# Substitutions in a minibinder designed against a DUF3630 family protein

The target was a DUF3630 family protein from Chitinophagaceae, or possibly one domain of it. The site comprised β-strands and adjoining loops, with exposed aromatic and acidic side chains.

Target sequence: MNPTLRNHVGYNEAVLDDDASYEKFHRWADVIADKLKISFTKKLDDFEALYWDFIYKGTALTLSFNIFNGISVFPSLEEKSEHFENAAIAELVDALKDADPGEA

Starting binder sequence: NIEELFEELKEEINKENRVKRKIRYAKEELEEEEEGKEEIEEELEKLEEKLEELKNKIKKLALDFIAEVKNAEKVEEKIDKFAEKLKERLKR

A model of the two together, with the target as the first chain:
Amino acid sequence: MNPTLRNHVGYNEAVLDDDASYEKFHRWADVIADKLKISFTKKLDDFEALYWDFIYKGTALTLSFNIFNGISVFPSLEEKSEHFENAAIAELVDALKDADPGEA
Amino acid sequence: NIEELFEELKEEINKENRVKRKIRYAKEELEEEEEGKEEIEEELEKLEEKLEELKNKIKKLALDFIAEVKNAEKVEEKIDKFAEKLKERLKR
């Protein structure tokens, strides 16, 4: 499965899996940490959603899971993002192109 | 019409969760004993107001969606599962 881009006003979002589970989120977290050589700097766990922050290419990104929407990565600044943050998302999509989080 | 409500609900629920995330960050920032608390409190107030608006909109959309699914003879499995998740959410 290849990540795709979703456009928002002011930023882009990398969609990793639009039909997801808590297990798939953790597999994606492992893949991202390994492939991008990052560590998660902050983890927000909520009943319906998980938001795990990390630094990639010098910018803050958030790995997101939501029981209604699936798994994605977005710039942590969201609409306050600029060119640098959006370039990091595009690089992330390219870096994860052949990623295999395991069985779905 | 079911598909339109499905997509709108996904979008609004995503917005709601993103606002909840911003509220948690703002509250953590307020725990600092430094300057700027008034500005953070103003941002938090706006975020809480937005959250209430989203909750109300989502509740209305959820009830409409669930009613449409109930009246349909057949729906896709993803629609059924989504409706069940919404029903559980409404019980909270």

The 92-residue binder met the site mainly through its first and third helices. All structures were modeled, and every binding effect is a prediction drawn from them. Each round substituted binder residues in the best design so far and was compared with that design.

## Round 1: Lys22Ala/Leu86Ala

Lys22Ala/Leu86Ala was predicted to be strongly affinity-reducing and was discarded. Ala22 lost the lysine's salt bridges to target Glu78 and Glu79, while Ala86 only grazed target Phe68, against which leucine had rested. Either truncation could have been costly.

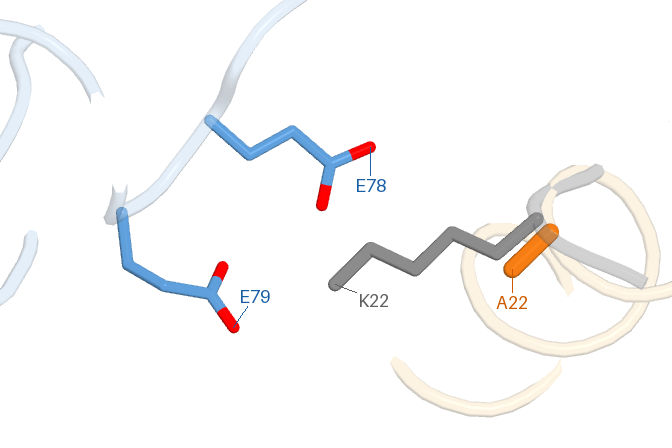
Lys22Ala near target Glu78 and Glu79, with the old side chain gray, the new one orange and target residues blue. Here and below, any dashes link polar atoms that lie close in one sampled model; some don't hold up in repeat predictions, and the text doesn't count them.

## Round 2: Asn17Arg/Arg21Lys

Given Asn17Arg/Arg21Lys, the variant was expected to bind far less well than the best design so far and was dropped. In helix 1, position 17 moved from target Ala49 to Tyr51. Lys21 kept target Tyr51, Asp53 and Thr62 but lost Phe74, Ser76 and Glu78, suggesting that one amino group could not replace arginine's broad guanidinium.

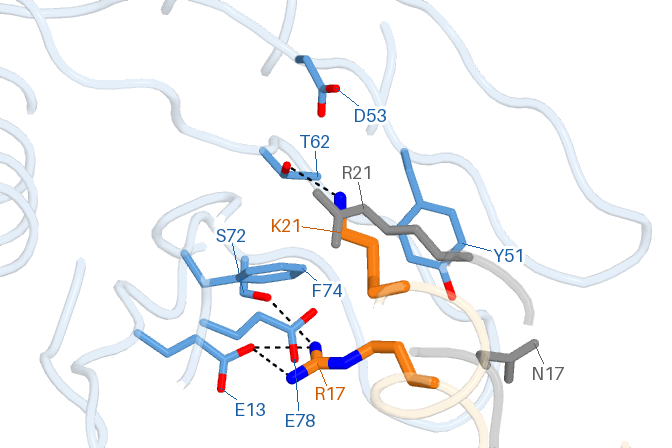
Arg21Lys and Asn17Arg with target residues including Tyr51, Asp53, Phe74 and Glu78.

## Round 3: Asn14Val/Arg24Pro

Modeling of Asn14Val/Arg24Pro indicated impaired binding, and the pair was not kept. Val14 gained packing on target Asn69. Pro24 still touched target Leu44 but lost the hydrogen bond to the Asp45 backbone, and proline may also have strained helix 1.

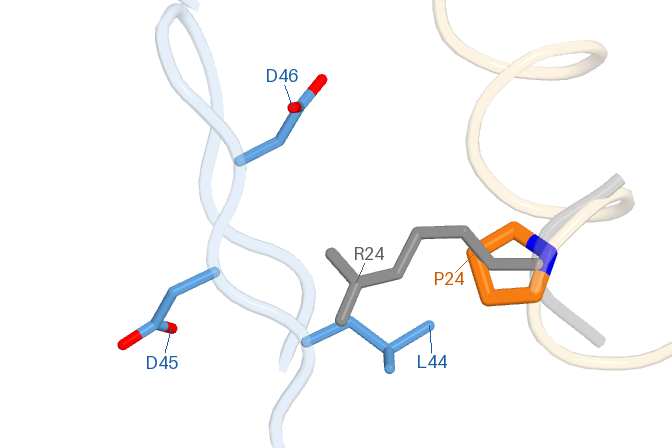
Arg24Pro beside target Leu44, Asp45 and Asp46.

## Round 4: Arg21Thr/Lys22Arg

With Arg21Thr/Lys22Arg, the binder's predicted hold loosened sharply, and the variant was set aside. Arg22 retained a salt bridge to target Glu79, but short Thr21 scarcely reached target Tyr51, Thr62, Phe74 or Ser76, and the binder shifted. Loss of the Arg21 network was the likelier cause.

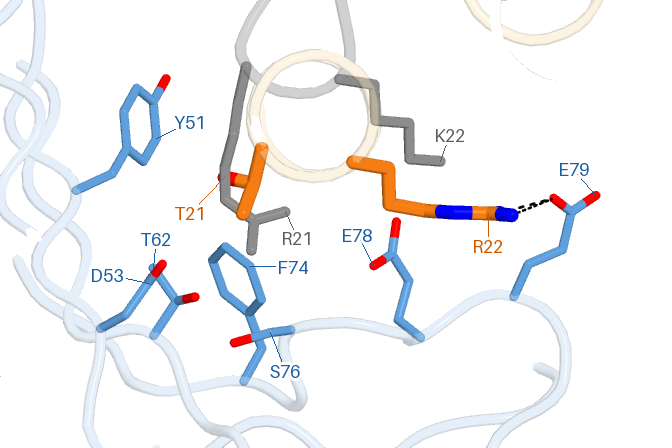
Arg21Thr and Lys22Arg with target residues including Tyr51, Phe74, Glu78 and Glu79.

## Round 5: Phe82Arg/Leu86Asp

All told, Phe82Arg/Leu86Asp was computed to bind much more weakly and was rejected. Both original helix 3 residues had packed against target Phe68, whereas neither charged replacement made a lasting contact. Binder Lys85 also lost its contacts with that loop, suggesting that the ring needed nonpolar neighbors.

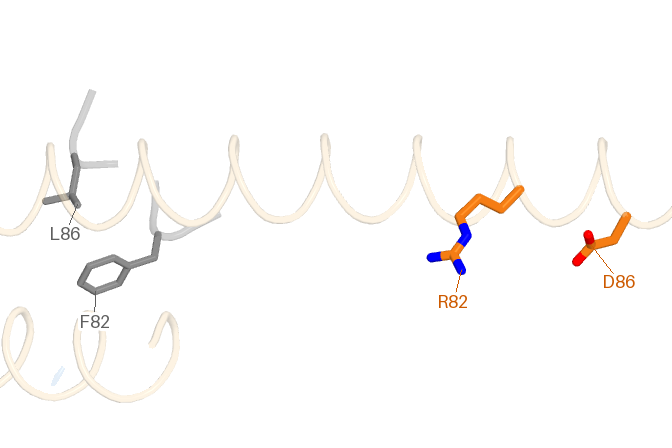
Phe82Arg and Leu86Asp, with the old binder overlaid on the new pose and no target residue close enough to draw.

## Round 6: Asn14Asp/Val19Thr

The Asn14Asp/Val19Thr variant's predicted engagement with the target intensified, and it became the best design so far. Asn14 had only brushed target Asn66 and Asn69; Asp14 lay near the like charge of target Glu13. Position 19 had no stable contact before or after. Binder Asn17 gained packing on target Tyr51, but the contacts did not clearly explain the improvement.

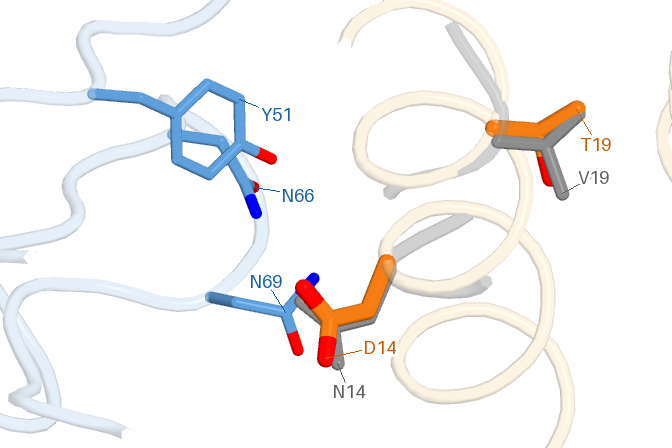
Asn14Asp and Val19Thr with target Tyr51, Asn66 and Asn69.

## Round 7: Asn17Leu/Lys22Arg

Asn17Leu/Lys22Arg was predicted to be affinity-enhancing and was carried forward with the previous pair. Position 17 exchanged packing on target Ala49 and Tyr51 for Glu48 and Asn66, while Arg22 preserved both salt bridges to target Glu78 and Glu79. Binder Glu16 no longer sat near the like-charged target Glu48. Better nonpolar packing or less repulsion may have helped, although neither substitution was tested alone.

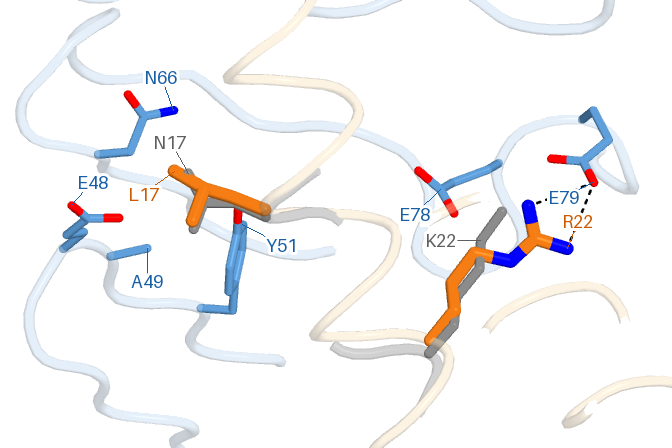
Asn17Leu and Lys22Arg with target residues including Glu48, Asn66, Glu78 and Glu79.

## Round 8: Leu17Tyr/Phe82His

Given Leu17Tyr/Phe82His, binding was expected to fall short of the best design so far, which was retained. Tyr17 added a hydrogen bond to target Glu48 and packing on Ala49 and Phe68, but binder Arg89 lost its salt bridge to target Glu48. His82 still met target Phe68, perhaps less favorably given its more polar ring.

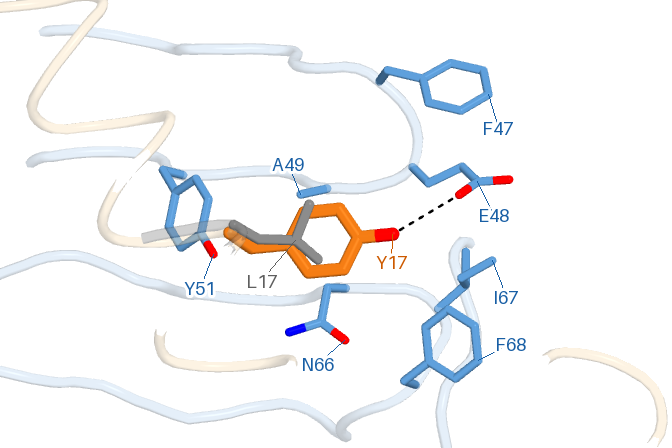
Leu17Tyr with target residues including Glu48, Ala49, Asn66 and Phe68.

## Round 9: Arg24Lys/Glu84Gln

Modeling of Arg24Lys/Glu84Gln indicated essentially unaltered binding, and the pair was not adopted. Lys24 kept the packing on target Leu44 and added a salt bridge to Asp46, so either long, basic side chain seemed adequate. Position 84, in helix 3, made no persistent contact in either form.

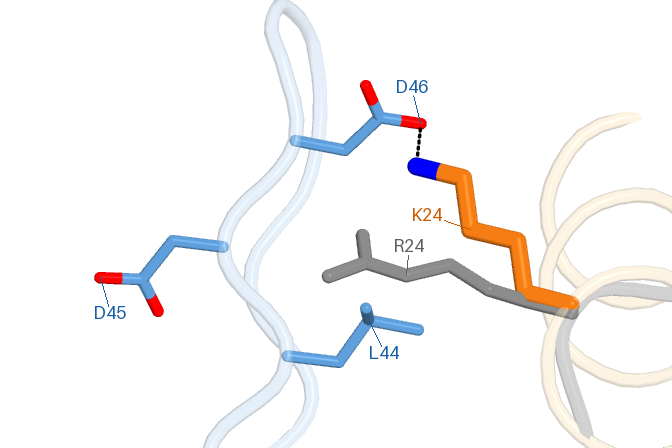
Arg24Lys beside target Leu44, Asp45 and Asp46.

## Round 10: Lys10Leu/Leu17Trp

With Lys10Leu/Leu17Trp, the modeled hold on the target loosened greatly, and the variant was discarded. Leu10 kept the backbone hydrogen bond to target Asn69. Trp17 spread onto target Asp46, Ala49 and Tyr51, but binder Asp14 lost its hydrogen bond to target Asn66, and binder Arg89 its salt bridge to target Glu48. The bulky ring may have disrupted neighboring interactions.

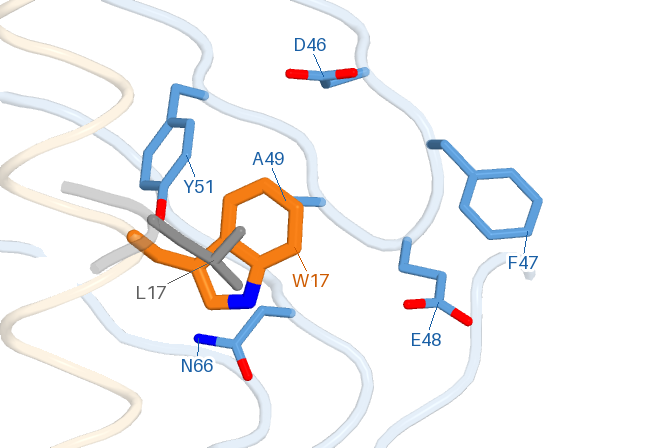
Leu17Trp with target residues including Asp46, Glu48, Tyr51 and Asn66.

## Round 11: Lys10Asn/Arg92Gln

Overall, Lys10Asn/Arg92Gln was computed to bind more weakly and was dropped. Asn10 added a hydrogen bond to target Asn69. At the binder's C-terminus, however, neutral Gln92 lost the arginine's packing on target Phe47 and salt bridge to Glu48. Removing two positive charges probably suited this acidic site poorly.

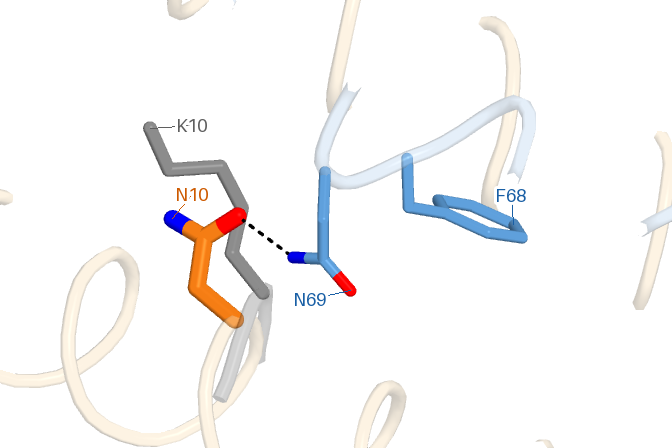
Lys10Asn beside target Phe68 and Asn69.

## Round 12: Gly36Asn/Ala62Ser

The Gly36Asn/Ala62Ser variant's predicted engagement remained about steady, and it was not taken forward. Neither position, one in a loop and one in helix 2, made sustained contact with the target before or after.

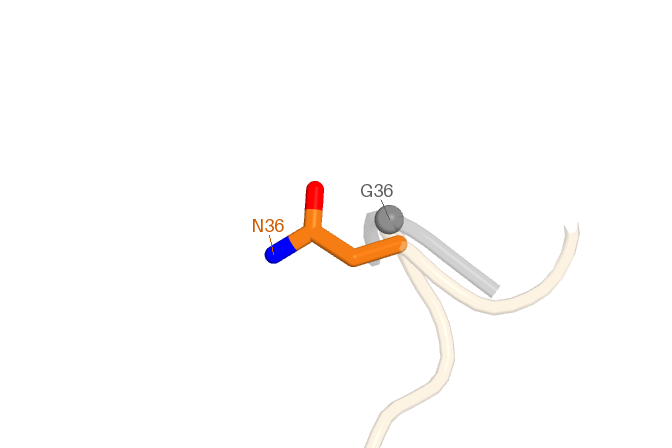
Gly36Asn, with no target residue close enough to draw.

## Round 13: Asp14Phe/Arg21Lys

Asp14Phe/Arg21Lys was predicted to be markedly affinity-reducing and was rejected. Phe14 abandoned the hydrogen bond to target Asn66 and packing on Asn69 to lie against His8, Tyr11, Glu13 and Phe74. Binder Arg18 lost its salt bridge to target Glu13. Lys21 paired with target Asp53 but again lacked Phe74, Ser76 and Glu78. The new aromatic packing apparently could not offset these losses.

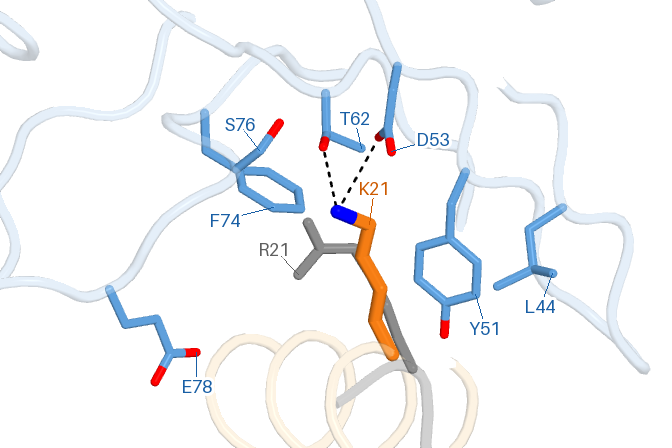
Arg21Lys with target residues including Asp53, Phe74, Ser76 and Glu78.

## Round 14: Arg18Tyr/Arg21Lys

Given Arg18Tyr/Arg21Lys, the variant was expected to trail the best design so far and was not kept. Tyr18 lacked the salt bridge to target Glu13, but picked up contacts with Ser76 and Glu78 and kept Phe74, all of which Lys21 relinquished. This may explain why the predicted loss was smaller than in the other Lys21 variants.

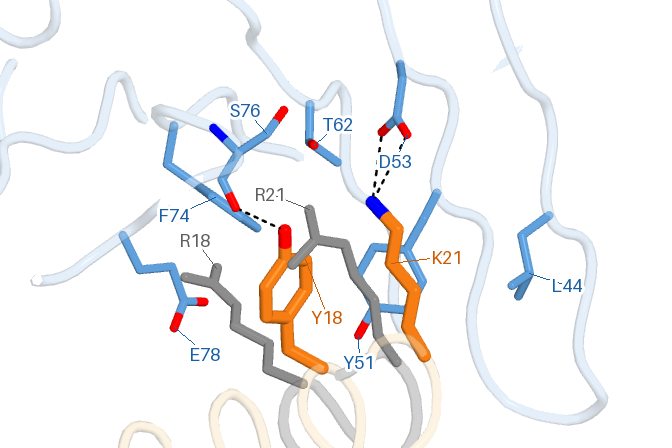
Arg18Tyr and Arg21Lys with target residues including Tyr51, Phe74, Ser76 and Glu78.

## Round 15: Asp14Leu/Arg22Tyr

Modeling of Asp14Leu/Arg22Tyr indicated severely impaired binding, and the pair was set aside. Leu14 left target Asn66 and Asn69 for Phe68. Tyr22 replaced both salt bridges with hydrogen bonds to target Glu78 and the Leu77 backbone. The binder shifted, perhaps because both polar anchors had changed.

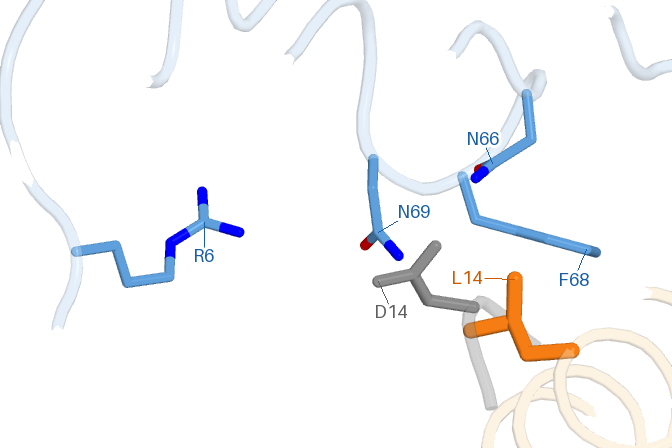
Asp14Leu with target Arg6, Asn66, Phe68 and Asn69.

## Round 16: Lys10Thr/Phe82His

With Lys10Thr/Phe82His, the predicted hold slackened considerably, and the variant was discarded. Thr10 retained the backbone hydrogen bond to target Asn69, but His82 and binder Lys85 and Leu86 all lost their packing on target Phe68. His82 had kept that contact in round 8, so histidine alone may not explain the separation.

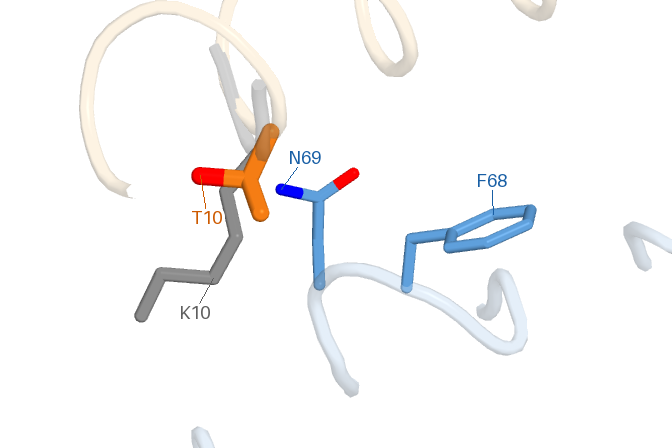
Lys10Thr beside target Phe68 and Asn69.

## Round 17: Lys10Tyr/Arg18Met

Altogether, Lys10Tyr/Arg18Met was computed to bind far more weakly and was dropped. Tyr10 hydrogen-bonded to target Arg6 and packed on Asn69, but lost its backbone bond to the latter. Met18 touched target Phe74 and Glu78 while giving up Tyr51 and the Glu13 salt bridge. Binder Asp14 also lost its contacts, suggesting a wider disturbance along helix 1.

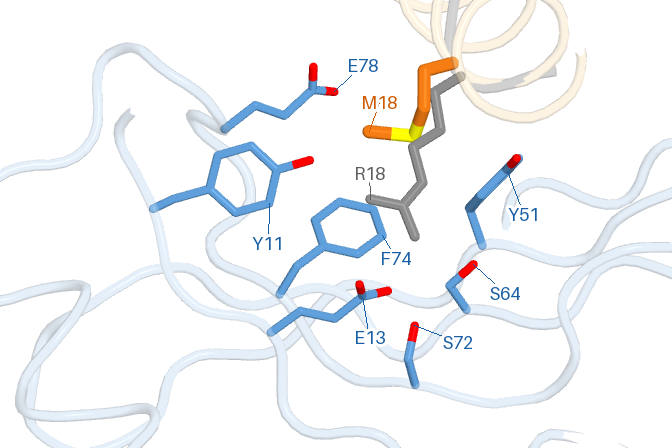
Arg18Met with target residues including Glu13, Tyr51, Phe74 and Glu78.

## Final design and target preferences

The best design came from round 7 and carried Asn14Asp/Asn17Leu/Val19Thr/Lys22Arg. It was predicted to bind far better than the starting binder, with a confidently modeled interface.

Final binder sequence: NIEELFEELKEEIDKELRTKRRIRYAKEELEEEEEGKEEIEEELEKLEEKLEELKNKIKKLALDFIAEVKNAEKVEEKIDKFAEKLKERLKR

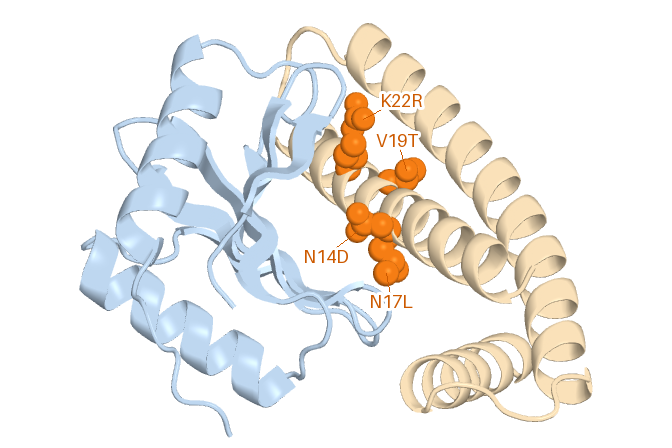
The final complex, with the target pale blue, the binder pale orange and side chains differing from the start as orange spheres.

Because substitutions came in pairs, single-position preferences remained inferences. In helix 1, the predictions favored arginine at 18 and 21, where it could both pack on target Tyr51 and Phe74 and pair with Glu13 or Glu78. They also favored a positive charge at 22, facing target Glu78 and Glu79, aspartate at 14, beside target Asn66, and leucine at 17. Position 24 accepted arginine or lysine, and every variant replacing binder Lys10 fared worse. Binder Tyr25 and Glu28, which met target Lys42, went untested.

In helix 3, the predictions favored nonpolar Phe82 and Leu86 against target Phe68, with binder Arg89 and the terminal Arg92 paired to target Glu48. They disfavored hydrophobic residues at 14, aromatic rings at 17, proline at 24, polar replacements facing target Phe68, and removal of the basic side chains that met the target's glutamates, even when the replacement made more contacts.